# Changing a nanobody against a glutaredoxin

The target is a glutaredoxin from Paenibacillaceae, possibly one domain of it.

Target sequence: MTLSAKVEVFVDGSPRCEDVVRQVKELACSKCEVIVYNLNDPISIANMANKASDYGIENFPAVTINGKLVEIDKLKNVKASHS

Starting nanobody, numbered sequentially along the chain: QVQLVESGGGLVQAGGSLRLSCAASGFSTDFRPDAWYRQAPGKEREWVAAIVGPKSATRYADSVKGRFTISRDNAKNTVYLQMNSLKPEDTAVYYCNVFRSDGSSPFHIYWGQGTQVTVSA

This is the structural model for those sequences.
């Protein structure tokens, strides 16, 4: 059985967003792919607003797991064995 | 709360120029990306240009490079798109996209209502 996920993190580079990235990386399984999209990165910007729209993201920071929006305040309640 | 007012669209002949403006209300003190997107009839919305960061770095879609220029006036919270050498293929509704804080939460994503650009052959 393979337990893996694509975890995408949408951030603005603020200290709060850096904490979100750290929390996600700590909780992500060893086989999970973690991708960080930063508002300050010119390379990221071409896809960011359309990708956010496709996922239903209306504000940053945001986290998706396999394309599904996750409530950031509940990240501590999501154990690695679950994902 | 943030409101966007787009202007500058219209009808122009091929080879002509237009300048689009997008003024954001609900002022934010942080620099965040501003972008233009467009959607032609029957097509998916596509990214056109972006300006990002305090140094105002710019990026462009290949289809508009060398013809379009994005700029902004941070004091007026306004982003511009100068469109030169317009082609019929540029016909679309142009939307501005901004990321702004409303002062009480993380940055939110805002879209304008769109301004029509029509380029006749």
């Amino acid at each position: 059985m393979t337990l893996s996920a694509k975890v995408e993190v949408f951030v603005d580079g603020s200290p709060r967003c850096e904490d979100v990235v750290r929390q996600v990386k700590e909780l992500a399984c060893s086989k999970c792919e973690v991708i960080v999209y930063n508002l300050n990165d010119p390379i990221s910007i071409a896809n960011m607003a359309n990708k956010a729209s496709d996922y239903g993201i209306e504000n940053f920071p945001a986290v998706t797991i396999n394309g599904k929006l996750v409530e950031i305040d509940k990240l501590k309640n999501v154990k690695a064995s679950h994902s | 709360q943030v409101q966007l007012v787009e202007s500058g669209g219209g009808l122009v002949q091929a080879g002509g120029s237009l300048r689009l403006s997008c003024a954001a209300s609900g002022f934010s003190t942080d620099f965040r990306p501003d972008a233009w997107y467009r959607q032609a009839p029957g097509k998916e919305r596509e990214w056109v240009a972006a300006i990002v960061g305090p140094k105002s770095a710019t990026r462009y879609a290949d289809s508009v490079k060398g013809r379009f220029t994005i700029s902004r006036d941070n004091a007026k919270n306004t982003v511009y798109l100068q469109m030169n050498s317009l082609k019929p293929e540029d016909t679309a509704v142009y939307y501005c996209n901004v990321f702004r804080s409303d002062g009480s939460s993380p940055f939110h994503i805002y879209w304008g209502q769109g301004t029509q650009v029509t380029v006749s052959a």

All structures and binding effects here come from computation rather than measurement.

## Phe31→His + Val52→Ala + Phe99→Leu

How would binding shift if the nanobody took on these changes? It would likely weaken.

The candidate has no reliable pose. Originally, Phe31 grazes target Asn40, Val52 rests on target Asn40 and Pro42, and CDR3's Phe99 covers target Leu39, Met48, Ala49 and Phe60. Smaller side chains may underfill these largely nonpolar sites.

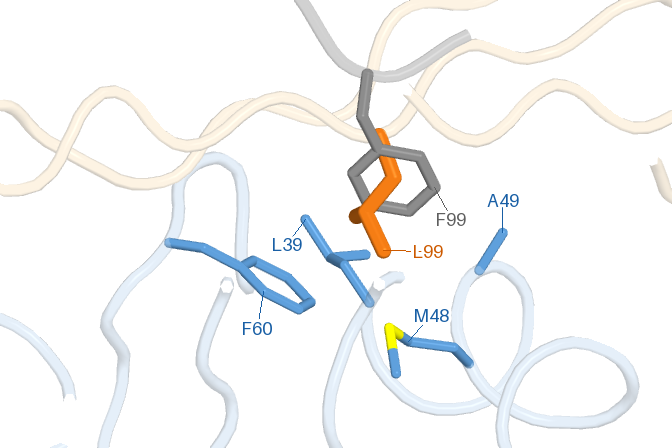
Phe99→Leu, overlaid on the earlier pose, with the old side chain gray, the new one orange, and target Leu39, Met48, Ala49 and Phe60 blue. Each close-up shows one of several predicted models, with close polar atoms joined by dashes; only those that persist from model to model count as bonds in the text.

## Ala35→Thr + Val52→Thr

Does this version improve on the running best? No, predicted binding declines sharply.

The model cannot place it confidently. CDR1's Ala35 has no steady target contact to lose. At CDR2 position 52, threonine keeps valine's shape but adds a hydroxyl, which may suit target Pro42 poorly.

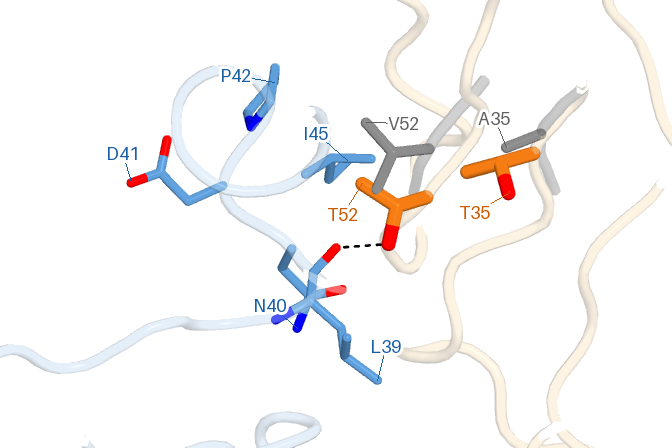
Val52→Thr and Ala35→Thr with target Asn40, Pro42 and Ile45.

## Phe99→Tyr + Phe107→Tyr

True or false: this pair makes a weaker binder. True, it is predicted to be much weaker.

No dependable pose emerges. Both CDR3 rings gain a hydroxyl: Phe99 on the target's hydrophobic patch, and Phe107 against target Asp12. Burying a hydroxyl without a partner is costly, which could apply at either site.

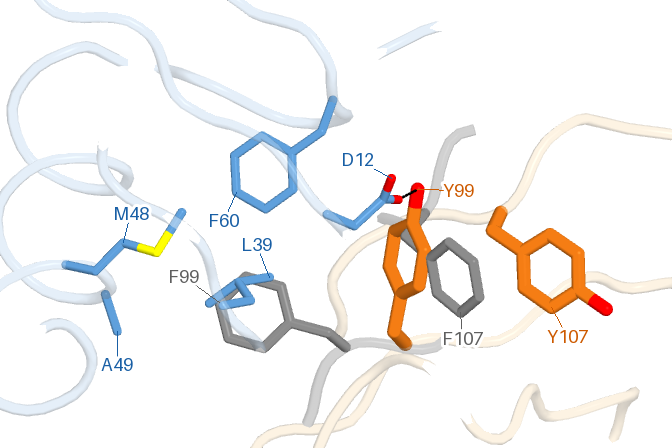
Phe99→Tyr and Phe107→Tyr with target Asp12, Leu39, Met48 and Phe60.

## Pro33→Lys + Val52→Thr + Asn97→His

What would these changes do to binding? It would probably weaken greatly.

CDR1's Pro33 lies against target Leu39 and Ile45, an unpromising place for lysine's charge. Position 52 again turns polar, while Asn97 only skims target Ala49. With the new pose uncertain, the cause stays open.

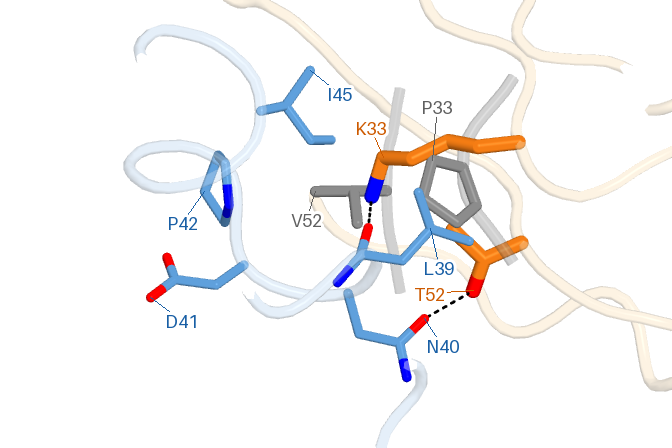
Pro33→Lys and Val52→Thr with target Leu39, Pro42 and Ile45.

## Ala50→Arg + Asn97→Arg + Phe107→Leu

Is binding improved over the running best? No, it is expected to fall steeply.

The candidate finds no convincing placement. Nanobody Ala50 sits against target Ile45 and Asn97 near target Ala49, so two long, charged arginines may crowd nonpolar surface. Leucine's effect beside target Asp12 cannot be separated out.

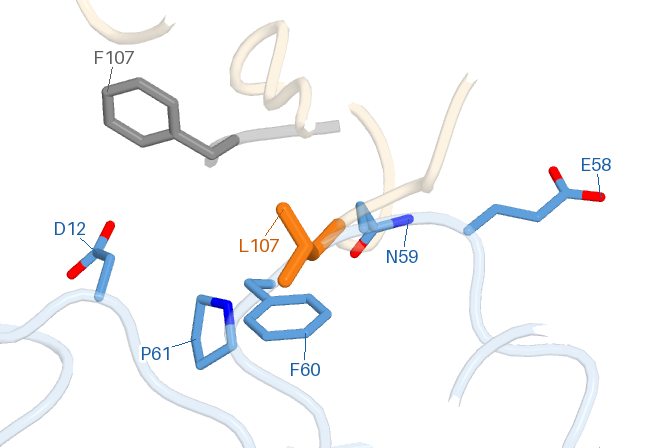
Phe107→Leu, overlaid on the earlier pose, with target Asp12, Asn59 and Phe60.

## Arg32→Lys + Arg59→Leu + Pro106→Phe

True or false: these changes weaken binding. True, and the predicted loss is large.

In the running best, Arg32 brushes target Asp12 and Asn40, Arg59 meets target Pro42, and Pro106 touches target Phe60. Replacing proline with a bulky ring might reshape CDR3, but no trustworthy pose is available to check.

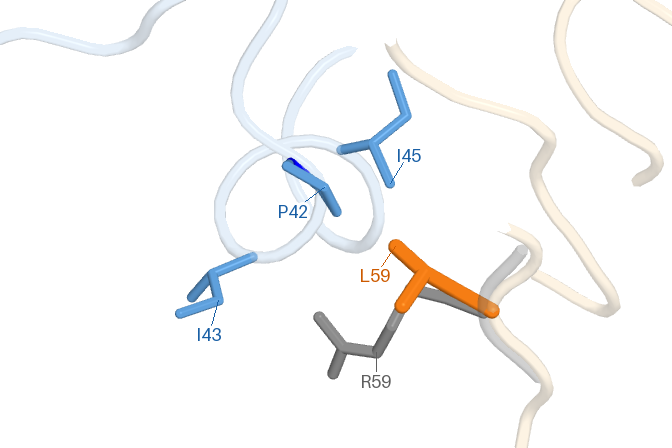
Arg59→Leu, overlaid on the earlier pose, with target Pro42, Ile43 and Ile45.

## Pro33→Asp + Pro106→Arg + His108→Ser

How would binding respond to this trio? It would likely become far weaker.

The binding arrangement is unresolved. Aspartate brings charge toward target Leu39 and Ile45, arginine replaces the proline on target Phe60, and serine shortens the side chain touching target Asn59. Any of these could contribute.

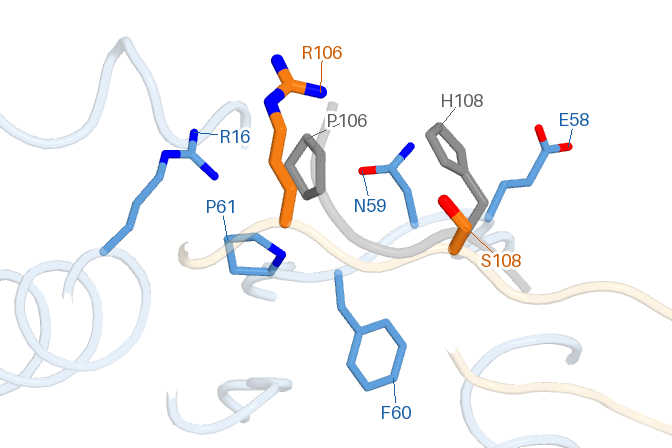
Pro106→Arg and His108→Ser, overlaid on the earlier pose, with target Arg16, Asn59 and Phe60.

## Pro106→Arg + Phe107→Val

Does this pair improve on the running best? Yes, predicted binding improves greatly.

Arg106 trades proline's contact with target Phe60 for packing on target Asn59 and hydrogen bonds to Asn59 and the Pro61 backbone, despite the like charge of nearby target Arg16. Val107 keeps the contact with target Asp12 and the backbone hydrogen bond to target Phe60.

Elsewhere, nanobody Arg32 gains a salt bridge with target Asp12, and nanobody Ser105 a hydrogen bond to target Arg16. The smaller valine may let the loops settle closer, though neither change is tested alone. Both carry forward as the new running best.

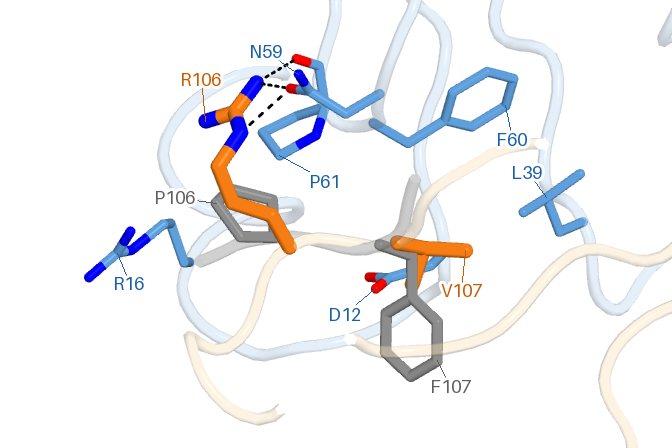
Phe107→Val and Pro106→Arg with target Asp12, Arg16, Asn59, Phe60 and Pro61.

## Pro33→Ser + Ala57→Arg

True or false: this candidate binds more weakly. False; predicted binding barely shifts.

Ser33 only grazes target Leu39 and Ile45, where proline fits snugly, and Arg57 retains alanine's contact with target Pro42. Nanobody Ser105 now leans on target Arg16, while Tyr37 loses a hydrogen bond to the target's Met48 backbone. These differences may cancel, and the running best stays.

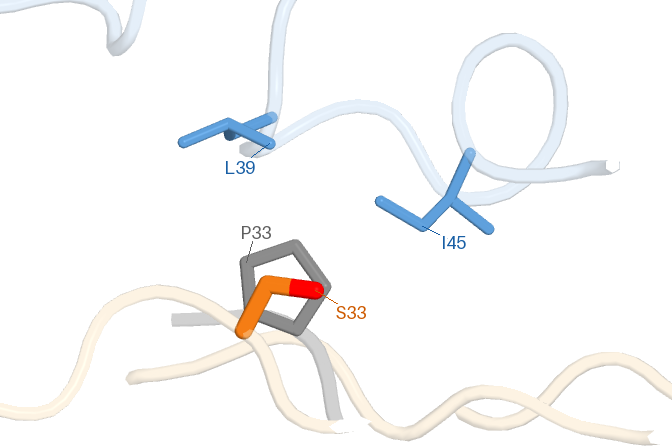
Pro33→Ser with target Leu39 and Ile45.

## Ile51→Leu + Phe99→Tyr

How would binding shift with these two changes? It would probably drop sharply.

No firm pose results. CDR2's Ile51 hardly reaches target Ile45. Tyr99 again accompanies a large loss, suggesting that the target's hydrophobic patch dislikes the hydroxyl, although tyrosine never appears alone.

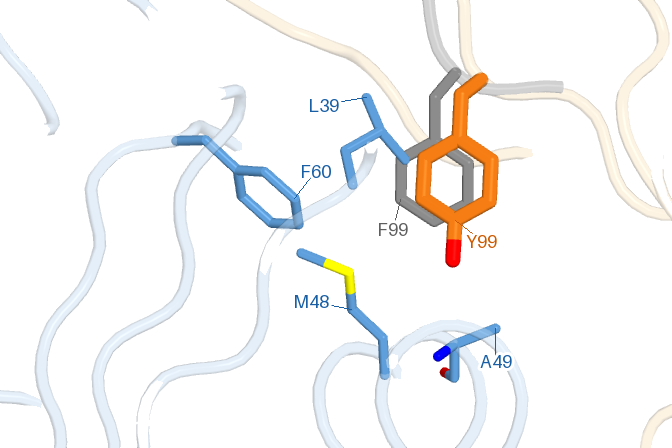
Phe99→Tyr with target Leu39, Met48, Ala49 and Phe60.

## Arg32→Lys + Pro33→Ile + Asn97→Tyr

Is this version better than the running best? No, modelled binding declines heavily.

Its placement is uncertain. Lysine keeps Arg32's charge but may not reproduce its salt bridge with target Asp12. Isoleucine adds bulk near target Leu39 and Ile45, as tyrosine does near target Ala49, so crowding is also possible.

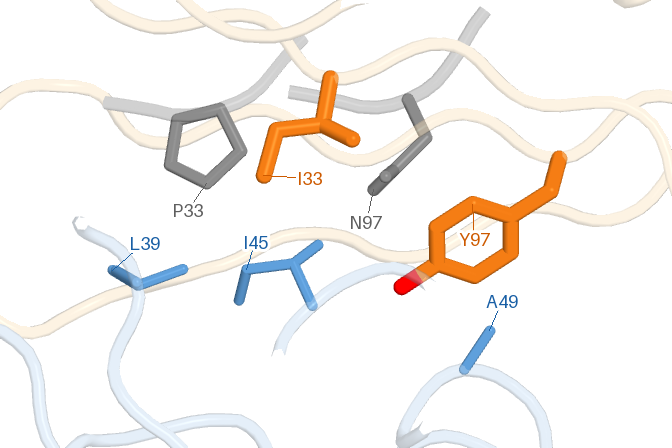
Pro33→Ile and Asn97→Tyr with target Leu39, Ile45 and Ala49.

## Ile51→Val + Arg59→Gly

True or false: this pair weakens binding. True, the computed decline is large.

The model settles on no clear pose. Nanobody Arg59 both rests on target Pro42 and hydrogen-bonds to its backbone. Glycine has no side chain for either job and may loosen CDR2, while valine could disturb the loop's internal packing.

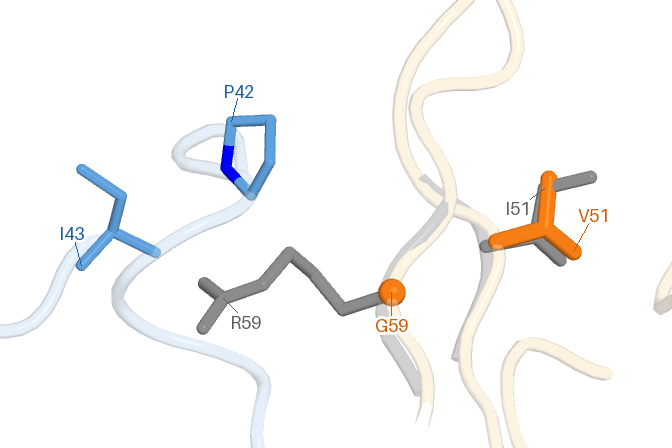
Arg59→Gly and Ile51→Val, overlaid on the earlier pose, with target Pro42 and Ile43.

## Ser105→Ala + Val107→Asn + His108→Asn

What would these CDR3 changes do to binding? It would likely weaken a great deal.

Alanine lacks the hydroxyl that bonds to target Arg16. The asparagines replace side chains touching target Asp12 and Asn59, and might unsettle the backbone pairing with target Phe60. Without a credible pose, this remains inference.

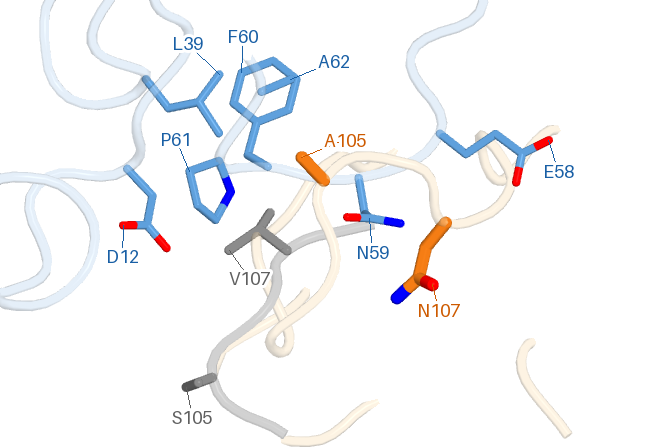
Val107→Asn and Ser105→Ala, overlaid on the earlier pose, with target Asp12, Asn59 and Phe60.

## Arg32→Gln + Phe99→Ile

Does this candidate beat the running best? No, predicted binding declines.

Neutral Gln32 loses the salt bridge with target Asp12 and merely brushes target Leu39. Ile99 still touches target Leu39 and Ala49 but misses Met48 and Phe60. CDR3 gains hydrogen bonds to target Glu58, Asn59 and Phe60, apparently too little to offset these losses and others at target Asp12, Arg16 and the Met48 backbone.

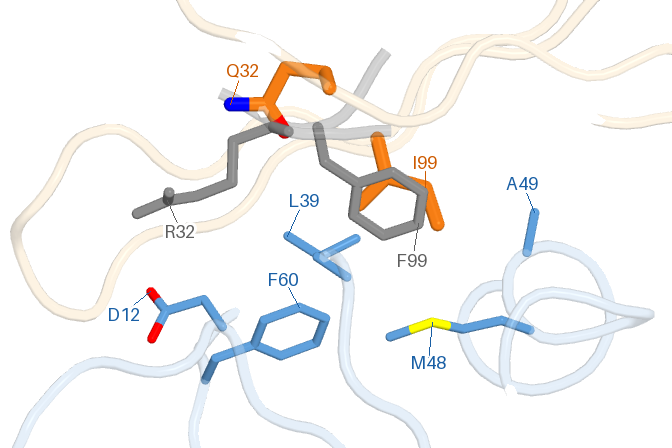
Phe99→Ile and Arg32→Gln with target Asp12, Leu39, Met48 and Phe60.

## Arg106→Lys + Val107→Arg

True or false: these changes make a weaker binder. True, it is expected to be far weaker.

No reliable complex emerges. Lysine may not span target Asn59 and the Pro61 backbone as arginine does. Arg107 could in principle pair with target Asp12, but may be too bulky or repel neighboring positive charges.

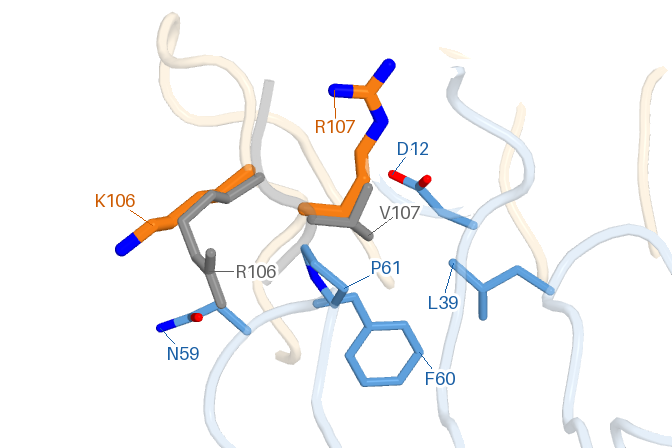
Val107→Arg and Arg106→Lys with target Asp12, Asn59, Phe60 and Pro61.

## Pro33→Val + Val52→Ile + Phe99→Asp

How would binding shift with this set? It would probably weaken severely.

The pose is in doubt. Valine and isoleucine keep the sites facing target Leu39, Pro42 and Ile45 nonpolar, though their shapes differ. The likeliest problem is Asp99, which replaces a broad ring with a charge on hydrophobic surface.

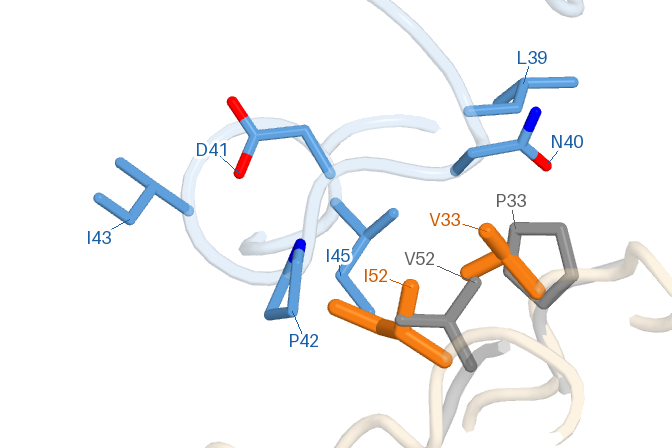
Val52→Ile and Pro33→Val, overlaid on the earlier pose, with target Leu39, Pro42 and Ile45.

## Arg59→Ile + Ser101→Val + Ser105→Gly

Does this version improve on the running best? Yes, predicted binding improves.

Ile59 gives up arginine's hydrogen bond but covers target Ala46 as well as Pro42. Val101 reaches target Leu39 and Phe60, where serine has no steady contact. Gly105 swaps the bond to target Arg16 for backbone pairing with target Phe60.

Nanobody Phe99 extends to target Ala52, and Val107 gains packing and a backbone bond with target Glu58. The Arg32 salt bridge, Pro33's contact with target Leu39 and Tyr37's bond to target Met48 disappear. Broader nonpolar coverage and backbone pairing plausibly outweigh these losses, and all three changes are kept.

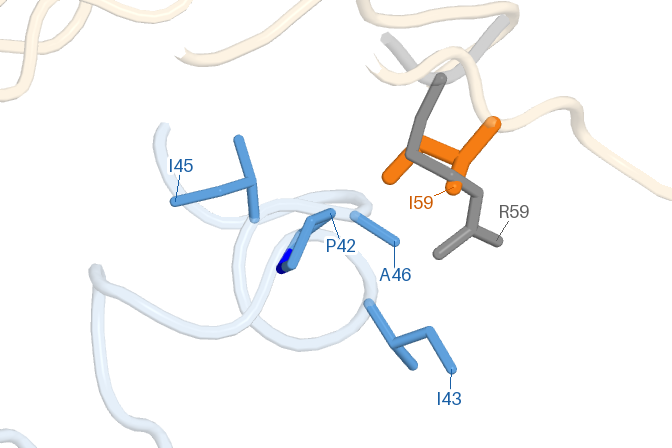
Arg59→Ile with target Pro42, Ile45 and Ala46.

## What the predictions favor

The best design overall carries Arg59→Ile + Ser101→Val + Ser105→Gly + Pro106→Arg + Phe107→Val. It is predicted to bind far better than the start, with moderate confidence in the interface.

Final sequence: QVQLVESGGGLVQAGGSLRLSCAASGFSTDFRPDAWYRQAPGKEREWVAAIVGPKSATIYADSVKGRFTISRDNAKNTVYLQMNSLKPEDTAVYYCNVFRVDGSGRVHIYWGQGTQVTVSA

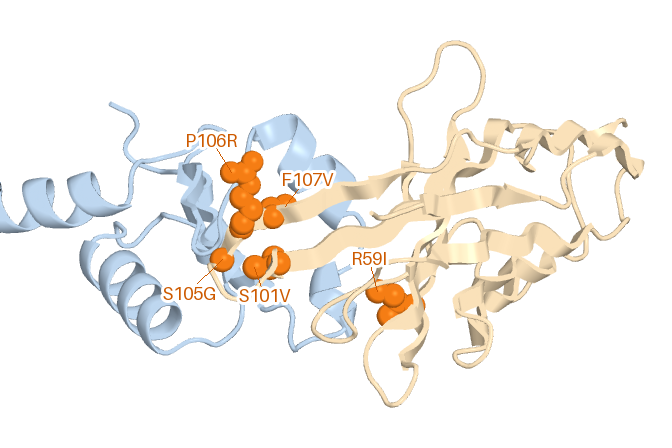
The final complex, with the target pale blue, the nanobody pale orange and changed side chains as orange spheres.

The predictions favor nonpolar coverage of the target's Leu39, Met48, Ala49, Ala52 and Phe60, centered on nanobody Phe99 with Val101 alongside. Every candidate replacing Phe99 fares worse, though always with other changes. The target's Pro42, Ile45 and Ala46 suit compact hydrophobic partners such as Val52 and Ile59, while nanobody positions 33 and 57 show some tolerance.

Along target Glu58 to Phe60, the models favor backbone hydrogen bonds from Gly105 and Val107. Arg106 arrives with the largest gain but has no steady contact in the final model, and the salt bridge to target Asp12 appears dispensable. Framework Tyr37, Arg45, Trp47 and Trp111, never varied, hold the target's Ala46, Asn47, Ala49 and Asn50.

Since changes always come in groups, the cautions are tentative: avoid charge or hydroxyls on the hydrophobic patches, extra bulk at nanobody positions 50 and 97, and stripping away side chains that cover target Pro42.